Mutational analysis of a minibinder against an oyster chitin-binding type-2 domain-containing protein

Target, a chitin-binding type-2 domain-containing protein from Ostreidae: MAHGCKMCLVLVKTVLFIQLCNGESRYCKEAVDTVKNVESCPTSKTEWDTAAFNKDCSKIALQQNCSTVEKFVYHCVINGYRNKLLEVCAPSRLIFGNCVEFNEQGGVIQDQISAPCNETFPKCDNIYQSSTAYKYPDCYQLVSKEDIIHVSTTTTTKSTHSDGNNTS

Starting minibinder, 79 residues: MTRREQARELLRRLRGYGLPAGMSLEAYQRIAAALSPRFPGIDEDDVWDLAGLLRTDPDEELHIEAAELVLERAARRAR

Computed backbone of the complex, before any changes:
């Protein structure tokens, strides 16, 4: 079969040859460059559309090569470590039964495999477009809050600790 | 053929390609091109999405539902 690197008639210059062998990456530098930490994400279509207008991803979409212009759109999602919410312009994707994340290391929108949805919490549809993440506010609640309360030292985390049962 | 039967056929073909992790965009594009005569409108992002699902989740009903949605979306693109 052909090689993994397609050596076209790019007769031009050596530089292009080097780039052709970097073919695995769905990593999108242009998306990563748009990341902004936020305290909250929109939870309605109206709020989402307003935030999307203000971020103006369509302008950046003309300057990126990660996807078609139409797919390069506004997102507000949790990060891979669940310690912050991010606004980002990125290629949209289909998400399957998990909360959606932007993975800064991988440079892509993707399923957060560690956050499967269920009938209780977090709730999301079994299949959805990443650009409709505002429909699933449970997924935003997975973020670790910096403003966690100072409870009696020790262990008071989600669903209480192993110490006893429900301590909080 | 029902949409569900079409979805099963799509999944059967996708599994036949192997779909190893780390495939290039060009590889996804080649698979989408091979599938599009049978499944008009399917594109490399559809293949990318379904490949990720097939690699990470054993739930066969979810696979079928995902493939049904992908096929409906692809058909709308092809109209």
């Amino acid at each position: 079969m052909a090689h993994g690197c397609k050596m076209c008639l790019v007769l031009v210059k050596t530089v292009l040859f080097i780039q052709l062998c970097n073919g695995e990456s769905r990593y999108c530098k242009e998306a990563v460059d748009t990341v902004k930490n936020v305290e909250s994400c929109p939870t309605s279509k109206t709020e989402w559309d307003t935030a999307a207008f203000n971020k103006d991803c369509s302008k950046i979409a003309l300057q990126q090569n990660c996807s078609t212009v139409e797919k390069f759109v506004y997102h507000c999602v949790i990060n891979g470590y669940r310690n912050k919410l991010l606004e980002v312009c990125a290629p949209s994707r289909l998400i399957f039964g998990n909360c959606v994340e932007f993975n800064e290391q991988g440079g892509v929108i993707q399923d957060q495999i560690s956050a499967p949805c269920n009938e209780t919490f977090p709730k999301c549809d079994n299949i959805y477009q990443s650009s409709t993440a505002y429909k699933y506010p449970d997924c935003y609640q997975l973020v670790s809050k910096e403003d966690i309360i100072h409870v009696s030292t020790t262990t008071t985390t989600k669903s209480t600790h192993s110490d006893g049962n429900n301590t909080s | 053929m029902t949409r569900r039967e079409q979805a099963r056929e799509l999944l059967r073909r996708l599994r036949g390609y192997g779909l190893p992790a780390g495939m290039s965009l060009e590889a996804y594009q080649r698979i989408a091109a091979a599938l599009s005569p049978r499944f008009p409108g399917i594109d490399e992002d559809d293949v990318w999405d379904l490949a990720g699902l097939l690699r990470t989740d054993p739930d066969e009903e979810l696979h079928i539902e995902a493939a049904e949605l992908v096929l409906e979306r692809a058909a709308r693109r092809a109209r």

The site combined a basic patch (target R26, K71 and R93) with a hydrophobic strand surface (target L94, F96 and I127). Binder D43, in a loop, and D45 and D49, in helix 3, formed salt bridges with the basic patch, against which binder W48 also rested. Binder L53 in helix 3 and A66, L69 and R73 in helix 4 covered the hydrophobic surface.

All structures and binding outcomes described here were computed, and none was measured. Each mutant was built on the best binder so far, termed the template.

1. Introduced into the binder, A66->M lowered the predicted affinity. Binder A66 had lain against target F96, and the mutant could not be placed reliably on the target. The longer methionine probably lacked room between helix 4 and the aromatic ring. The starting design remained the template.

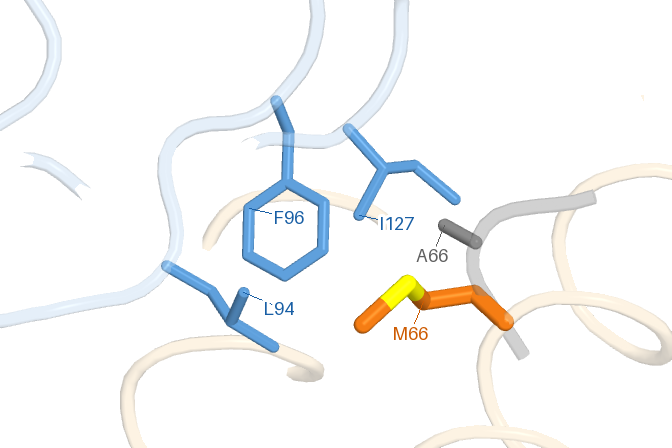
A66->M with target L94, F96 and I127, showing the old side chain in gray, the new one in orange and target residues in blue. Dashes in these pictures mark polar contacts in a single prediction; only those that persist from model to model count as bonds in the text.

2. With W48->D + D49->M + L62->N + L69->M in place, the binder appeared to underperform the template in the prediction. No dependable binding mode emerged, and the set was dropped. Binder W48 had rested on target R26 and R93, D49 had paired with target R93, and the two leucines had touched target N126 and I127. Losing both the indole and the salt bridge was plausibly costly, but the four effects were not separated.

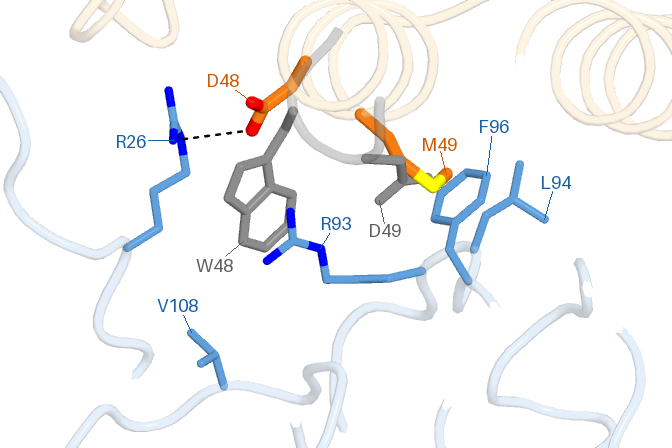
D49->M and W48->D with target R26, R93, L94, F96 and V108.

3. With L62->F + L69->F in place, the binder was predicted to outperform the template. In helix 4, position 62 kept target N126 and added target F96 and I127, while position 69 kept target I127 and added target L94. Binder D49 also settled against target R93. The larger rings probably covered the hydrophobic strands more fully, although neither was tested alone. Both were carried forward.

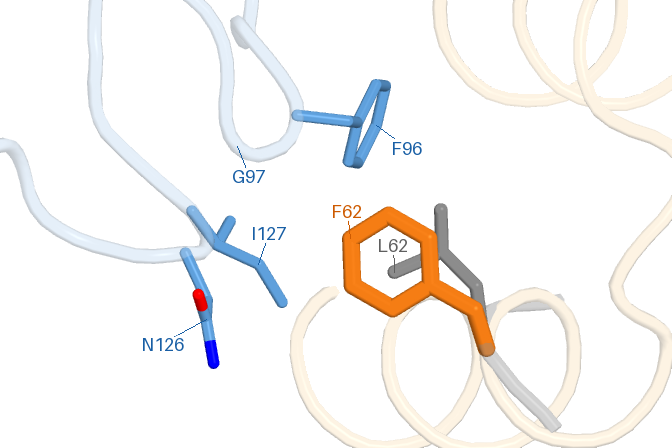
L62->F with target F96, G97, N126 and I127, the earlier binder superposed on the new pose.

4. The E44->K change seemed to hurt predicted binding. This helix 3 residue grazed target T68 as glutamate and target S67 as lysine. The binder shifted, and its D49 lost the packing against target R93. An added positive charge may have been unwelcome near the basic patch, and E44 was retained.

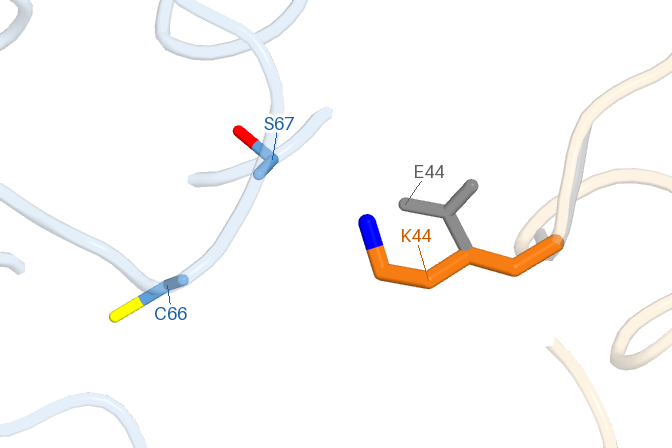
E44->K with target C66 and S67, the earlier binder superposed on the new pose.

5. Introduced into the binder, A75->E improved the predicted affinity. Neither residue at this helix 4 position made a lasting contact with the target, so the contacts did not explain the gain. The mutation joined the template.

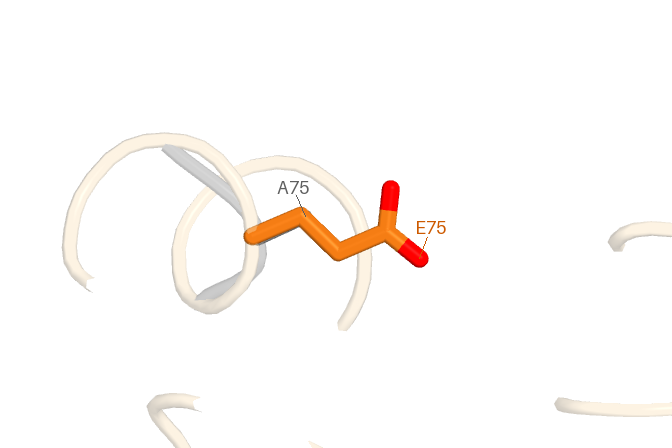
A75->E, the earlier binder superposed on the new pose, with no target residue near enough to draw.

6. With M23->S in place, the modelled binder appeared to fall far below the template. Binder M23, in a loop, had hydrogen-bonded through its backbone to target S25, whereas serine made no persistent contact. The binder moved, and its Y28 came away from target R26. Because serine offers the same backbone groups, the methionine side chain may have held the loop in position. M23 was kept.

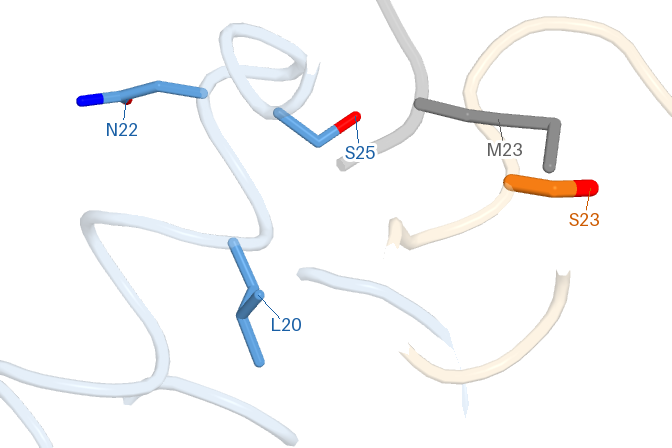
M23->S with target L20, N22 and S25.

7. With E44->M + L53->V + E65->F + F69->L in place, the binder was predicted to underperform the template by a wide margin. Binder L53 had contacted target F96, E65 target I127, and F69 target L94 and I127, while E44 had only brushed target R26. The mutant had no well-defined placement and was discarded. Smaller side chains at 53 and 69 may have thinned the hydrophobic contact, though no single mutation could be blamed.

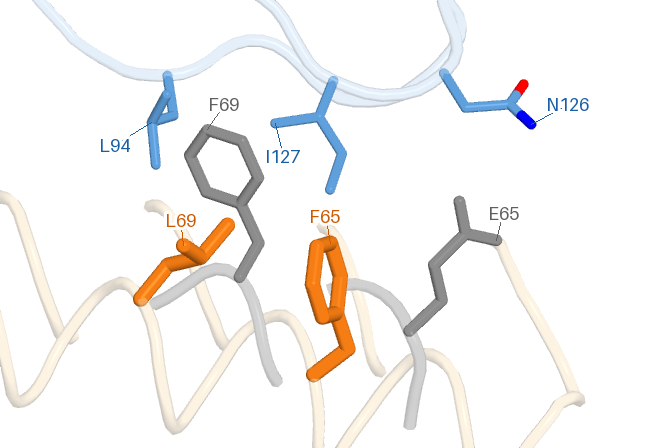
F69->L and E65->F with target L94, N126 and I127.

8. The Y17->F + L53->Y change seemed to hurt predicted binding severely, and the modelled complex became unreliable. Binder Y17, in helix 1, had made no consistent target contact, whereas L53 had sat against target F96. Crowding by tyrosine at 53 was therefore the likelier cause, although an effect of position 17 on the fold was not excluded. Neither mutation was kept.

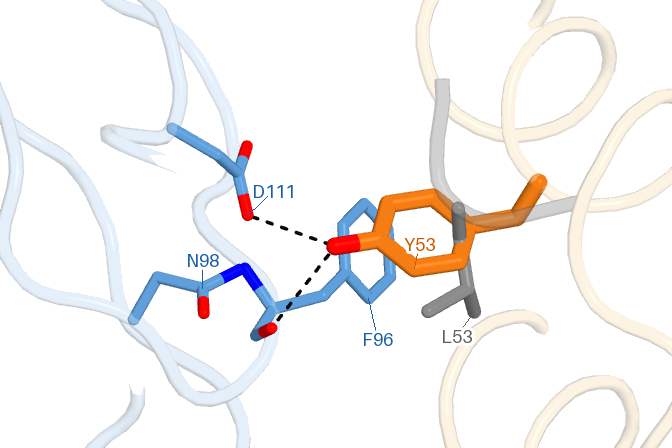
L53->Y with target F96, N98 and D111.

9. Introduced into the binder, D49->S left the predicted affinity roughly conserved. Serine kept the hydrogen bond to the backbone of target L94 and the contact with target F96, but lost the salt bridge to target R93 and some packing. Elsewhere, binder L25 gained a contact with target C66. The salt bridge thus appeared dispensable when the hydrogen bond survived. The template kept D49.

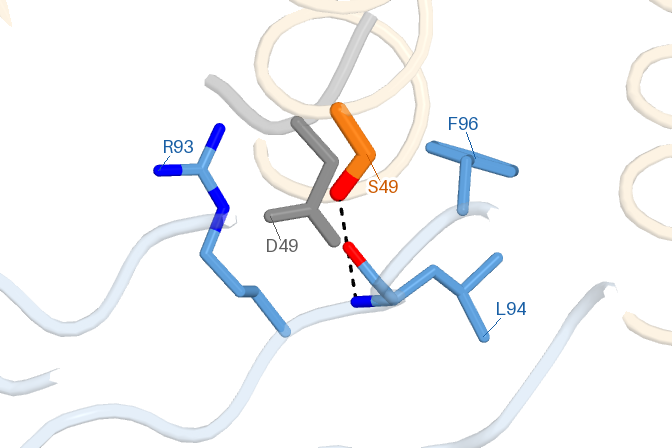
D49->S with target R93, L94 and F96.

10. With G52->R in place, the binder was predicted to outbind the template by a wide margin. Glycine at this helix 3 position had made no stable contact. In a shifted pose, arginine formed a salt bridge with target D111, hydrogen-bonded to that residue's backbone and to target Q110, and lay along target Q110 and I113. Its length and charge apparently recruited a further stretch of the target, and replacing glycine may also have steadied the helix. R52 was carried forward.

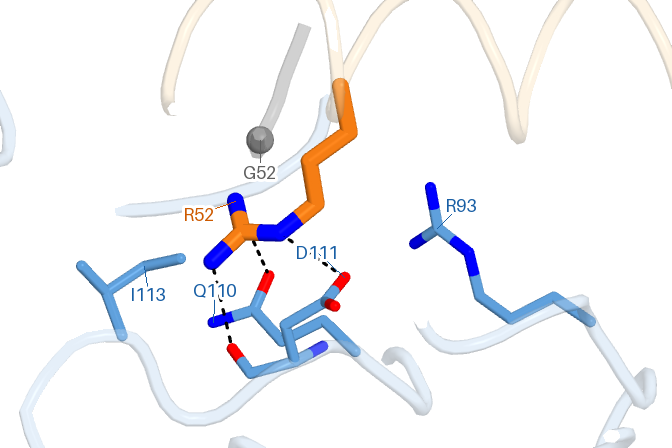
G52->R with target R93, Q110, D111 and I113.

11. With P40->A in place, the modelled binder underperformed the template. Neither residue at this loop position engaged the target, yet the pose changed. Binder R52 gained contacts with target F96 and the backbone of target L94 but lost its packing against target Q110. Binder Y28 and D49 lost theirs against target R26 and R93, respectively. Proline may have stiffened the loop leading to helix 3. The template was unchanged.

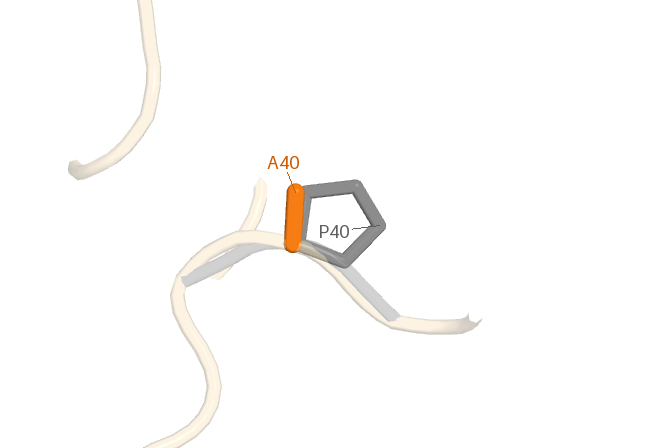
P40->A, the earlier binder superposed on the new pose, with no target residue near enough to draw.

12. The P40->A + E65->Q change seemed to hurt predicted binding greatly. Position 40 again made no lasting contact, and binder Q65 only skimmed target I127, on which E65 had rested. Since P40->A alone had cost less on the same template, E65->Q probably added to the loss, through looser packing or the missing negative charge. The pair was not adopted.

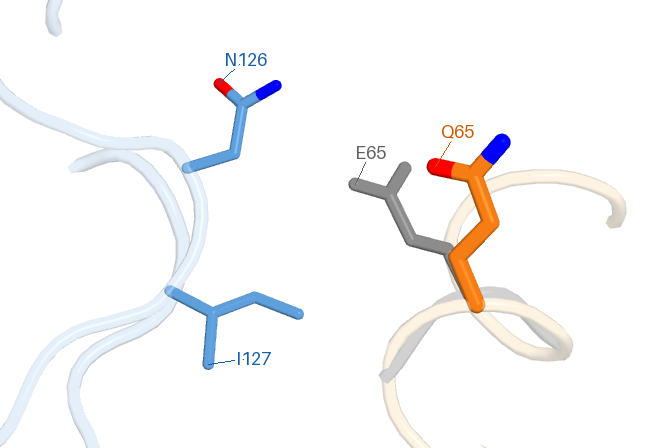
E65->Q with target N126 and I127.

13. Introduced into the binder, W48->F + F69->A severely compromised the predicted affinity. Binder W48 had hydrogen-bonded to target E24 and nestled among target E24, R26, R93 and V108, while binder F69 had covered target L94 and I127. No trustworthy complex was obtained. Phenylalanine lacks the indole NH and alanine has no ring, so two anchors were probably weakened at once, in unknown proportion. Both mutations were dropped.

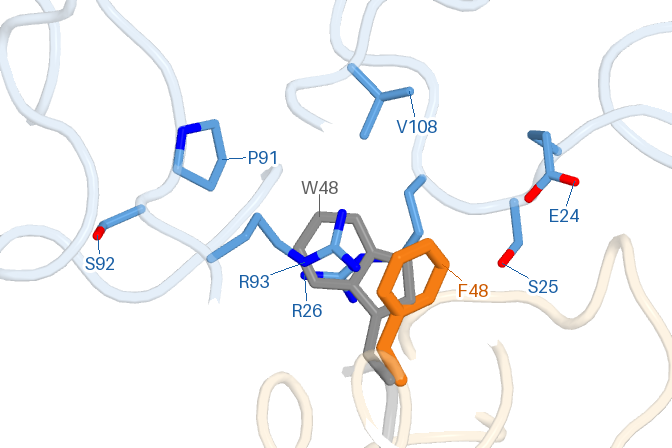
W48->F with nearby target residues, including E24, R26, R93 and V108.

14. With D45->Y in place, the modelled binder appeared to fall far short of the template. Binder D45 had formed salt bridges with target R26 and K71. Tyrosine instead hydrogen-bonded to the backbone of target C66 and touched target S67, K71, P91 and R93. The binder shifted, and its R52 gained contacts, but its Y28, W48 and D49 lost packing against target R26, V108 and R93, respectively. The new contacts apparently could not replace a carboxylate between two basic side chains, and D45 stayed.

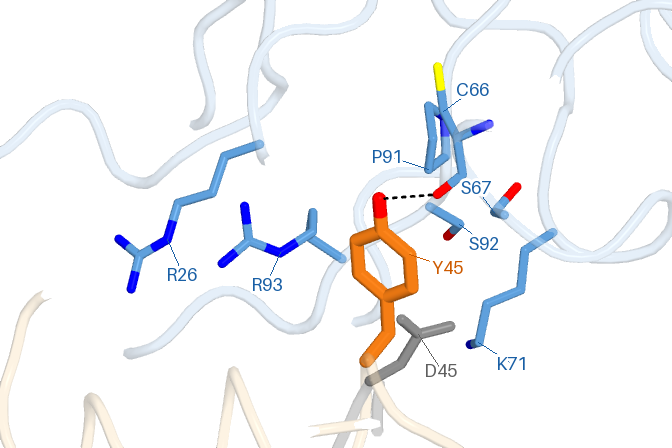
D45->Y with nearby target residues, including R26, C66, K71 and R93.

15. With L25->R + P40->A + D57->N + E72->A in place, the binder outperformed the template in the prediction. Only position 25, in helix 2, contacted the target. Leucine had brushed target R26, N65 and C66, whereas arginine lay against target R26, C66 and S67 and hydrogen-bonded to the backbone of target N65. These contacts may have outweighed repulsion from target R26, but the mutation was not tested alone. All four were carried forward, including P40->A, which had been unfavorable by itself.

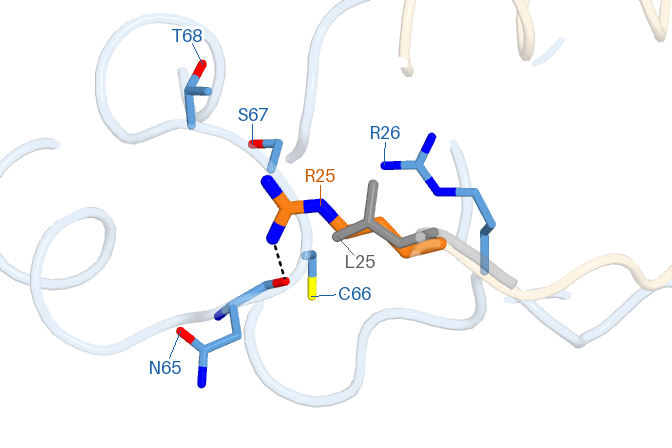
L25->R with target R26, N65, C66, S67 and T68.

16. The R25->F change seemed to hurt predicted binding. Phenylalanine removed the charge repulsion but touched only target R26, losing the contacts with target N65, C66 and S67. This suggested that a long, flexible hydrogen-bond donor suited that target loop better than a hydrophobic side chain. R25 was retained.

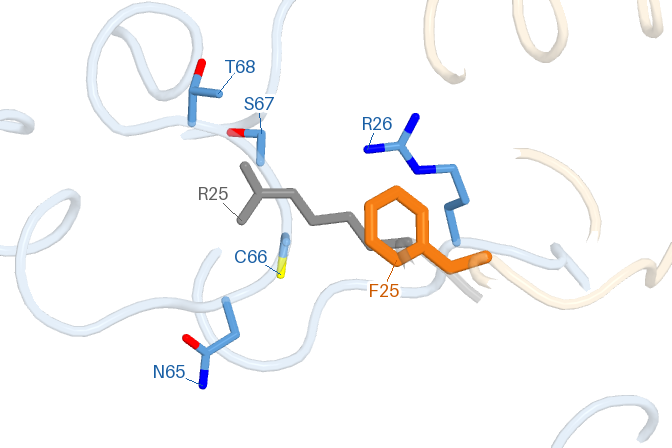
R25->F with target R26, N65, C66, S67 and T68.

17. Introduced into the binder, T56->S left the predicted affinity essentially conserved. Both residues touched target I113 from helix 3, so the threonine methyl group appeared to matter little. Elsewhere, binder R25 gained a hydrogen bond to target N65, and binder R73 approached the like-charged target K71. The template kept T56.

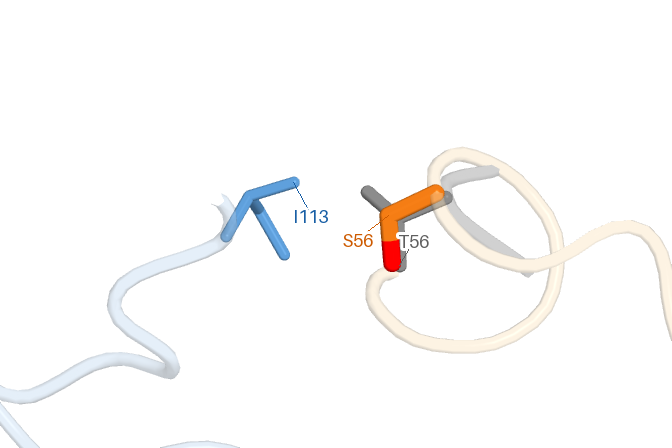
T56->S with target I113.

The best design was mutant 15, which carried L25->R + P40->A + G52->R + D57->N + L62->F + L69->F + E72->A + A75->E. It was predicted to bind far better than the starting design, and its interface was modelled with confidence.

Final sequence: MTRREQARELLRRLRGYGLPAGMSREAYQRIAAALSPRFAGIDEDDVWDLARLLRTNPDEEFHIEAAEFVLARAERRAR

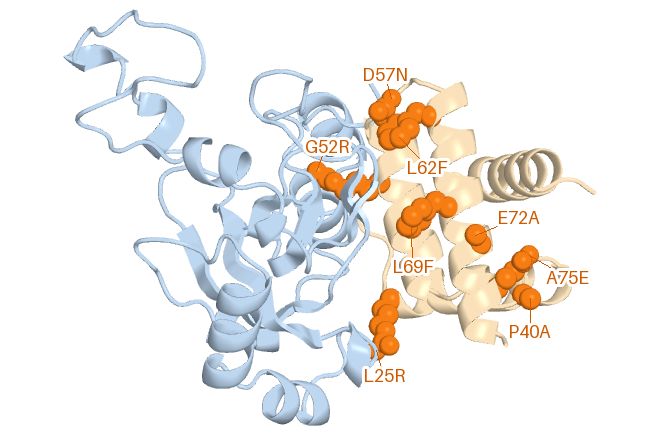
The final complex, with the target in pale blue, the binder in pale orange and side chains that differ from the start as orange spheres.

At the target's basic patch, the predictions favored an acid at binder position 45, accompanied by binder D43 and the broad indole of W48. Position 49 accepted aspartate or serine, both of which hydrogen-bonded to the backbone of target L94. Arginine was favored at 52, where it reached target Q110 and D111 and gave the largest predicted gain, and at 25, beside the target loop from N65 to S67. Over target L94, F96 and I127, the preferred binder combined phenylalanines at 62 and 69 with leucine at 53, glutamate at 65 and a small residue at 66. The predictions argued against added bulk at 66 and probably 53, tyrosine at 45, lysine at 44, shrinking the rings at 48 and 69 together, and serine in place of the binder's loop residue M23.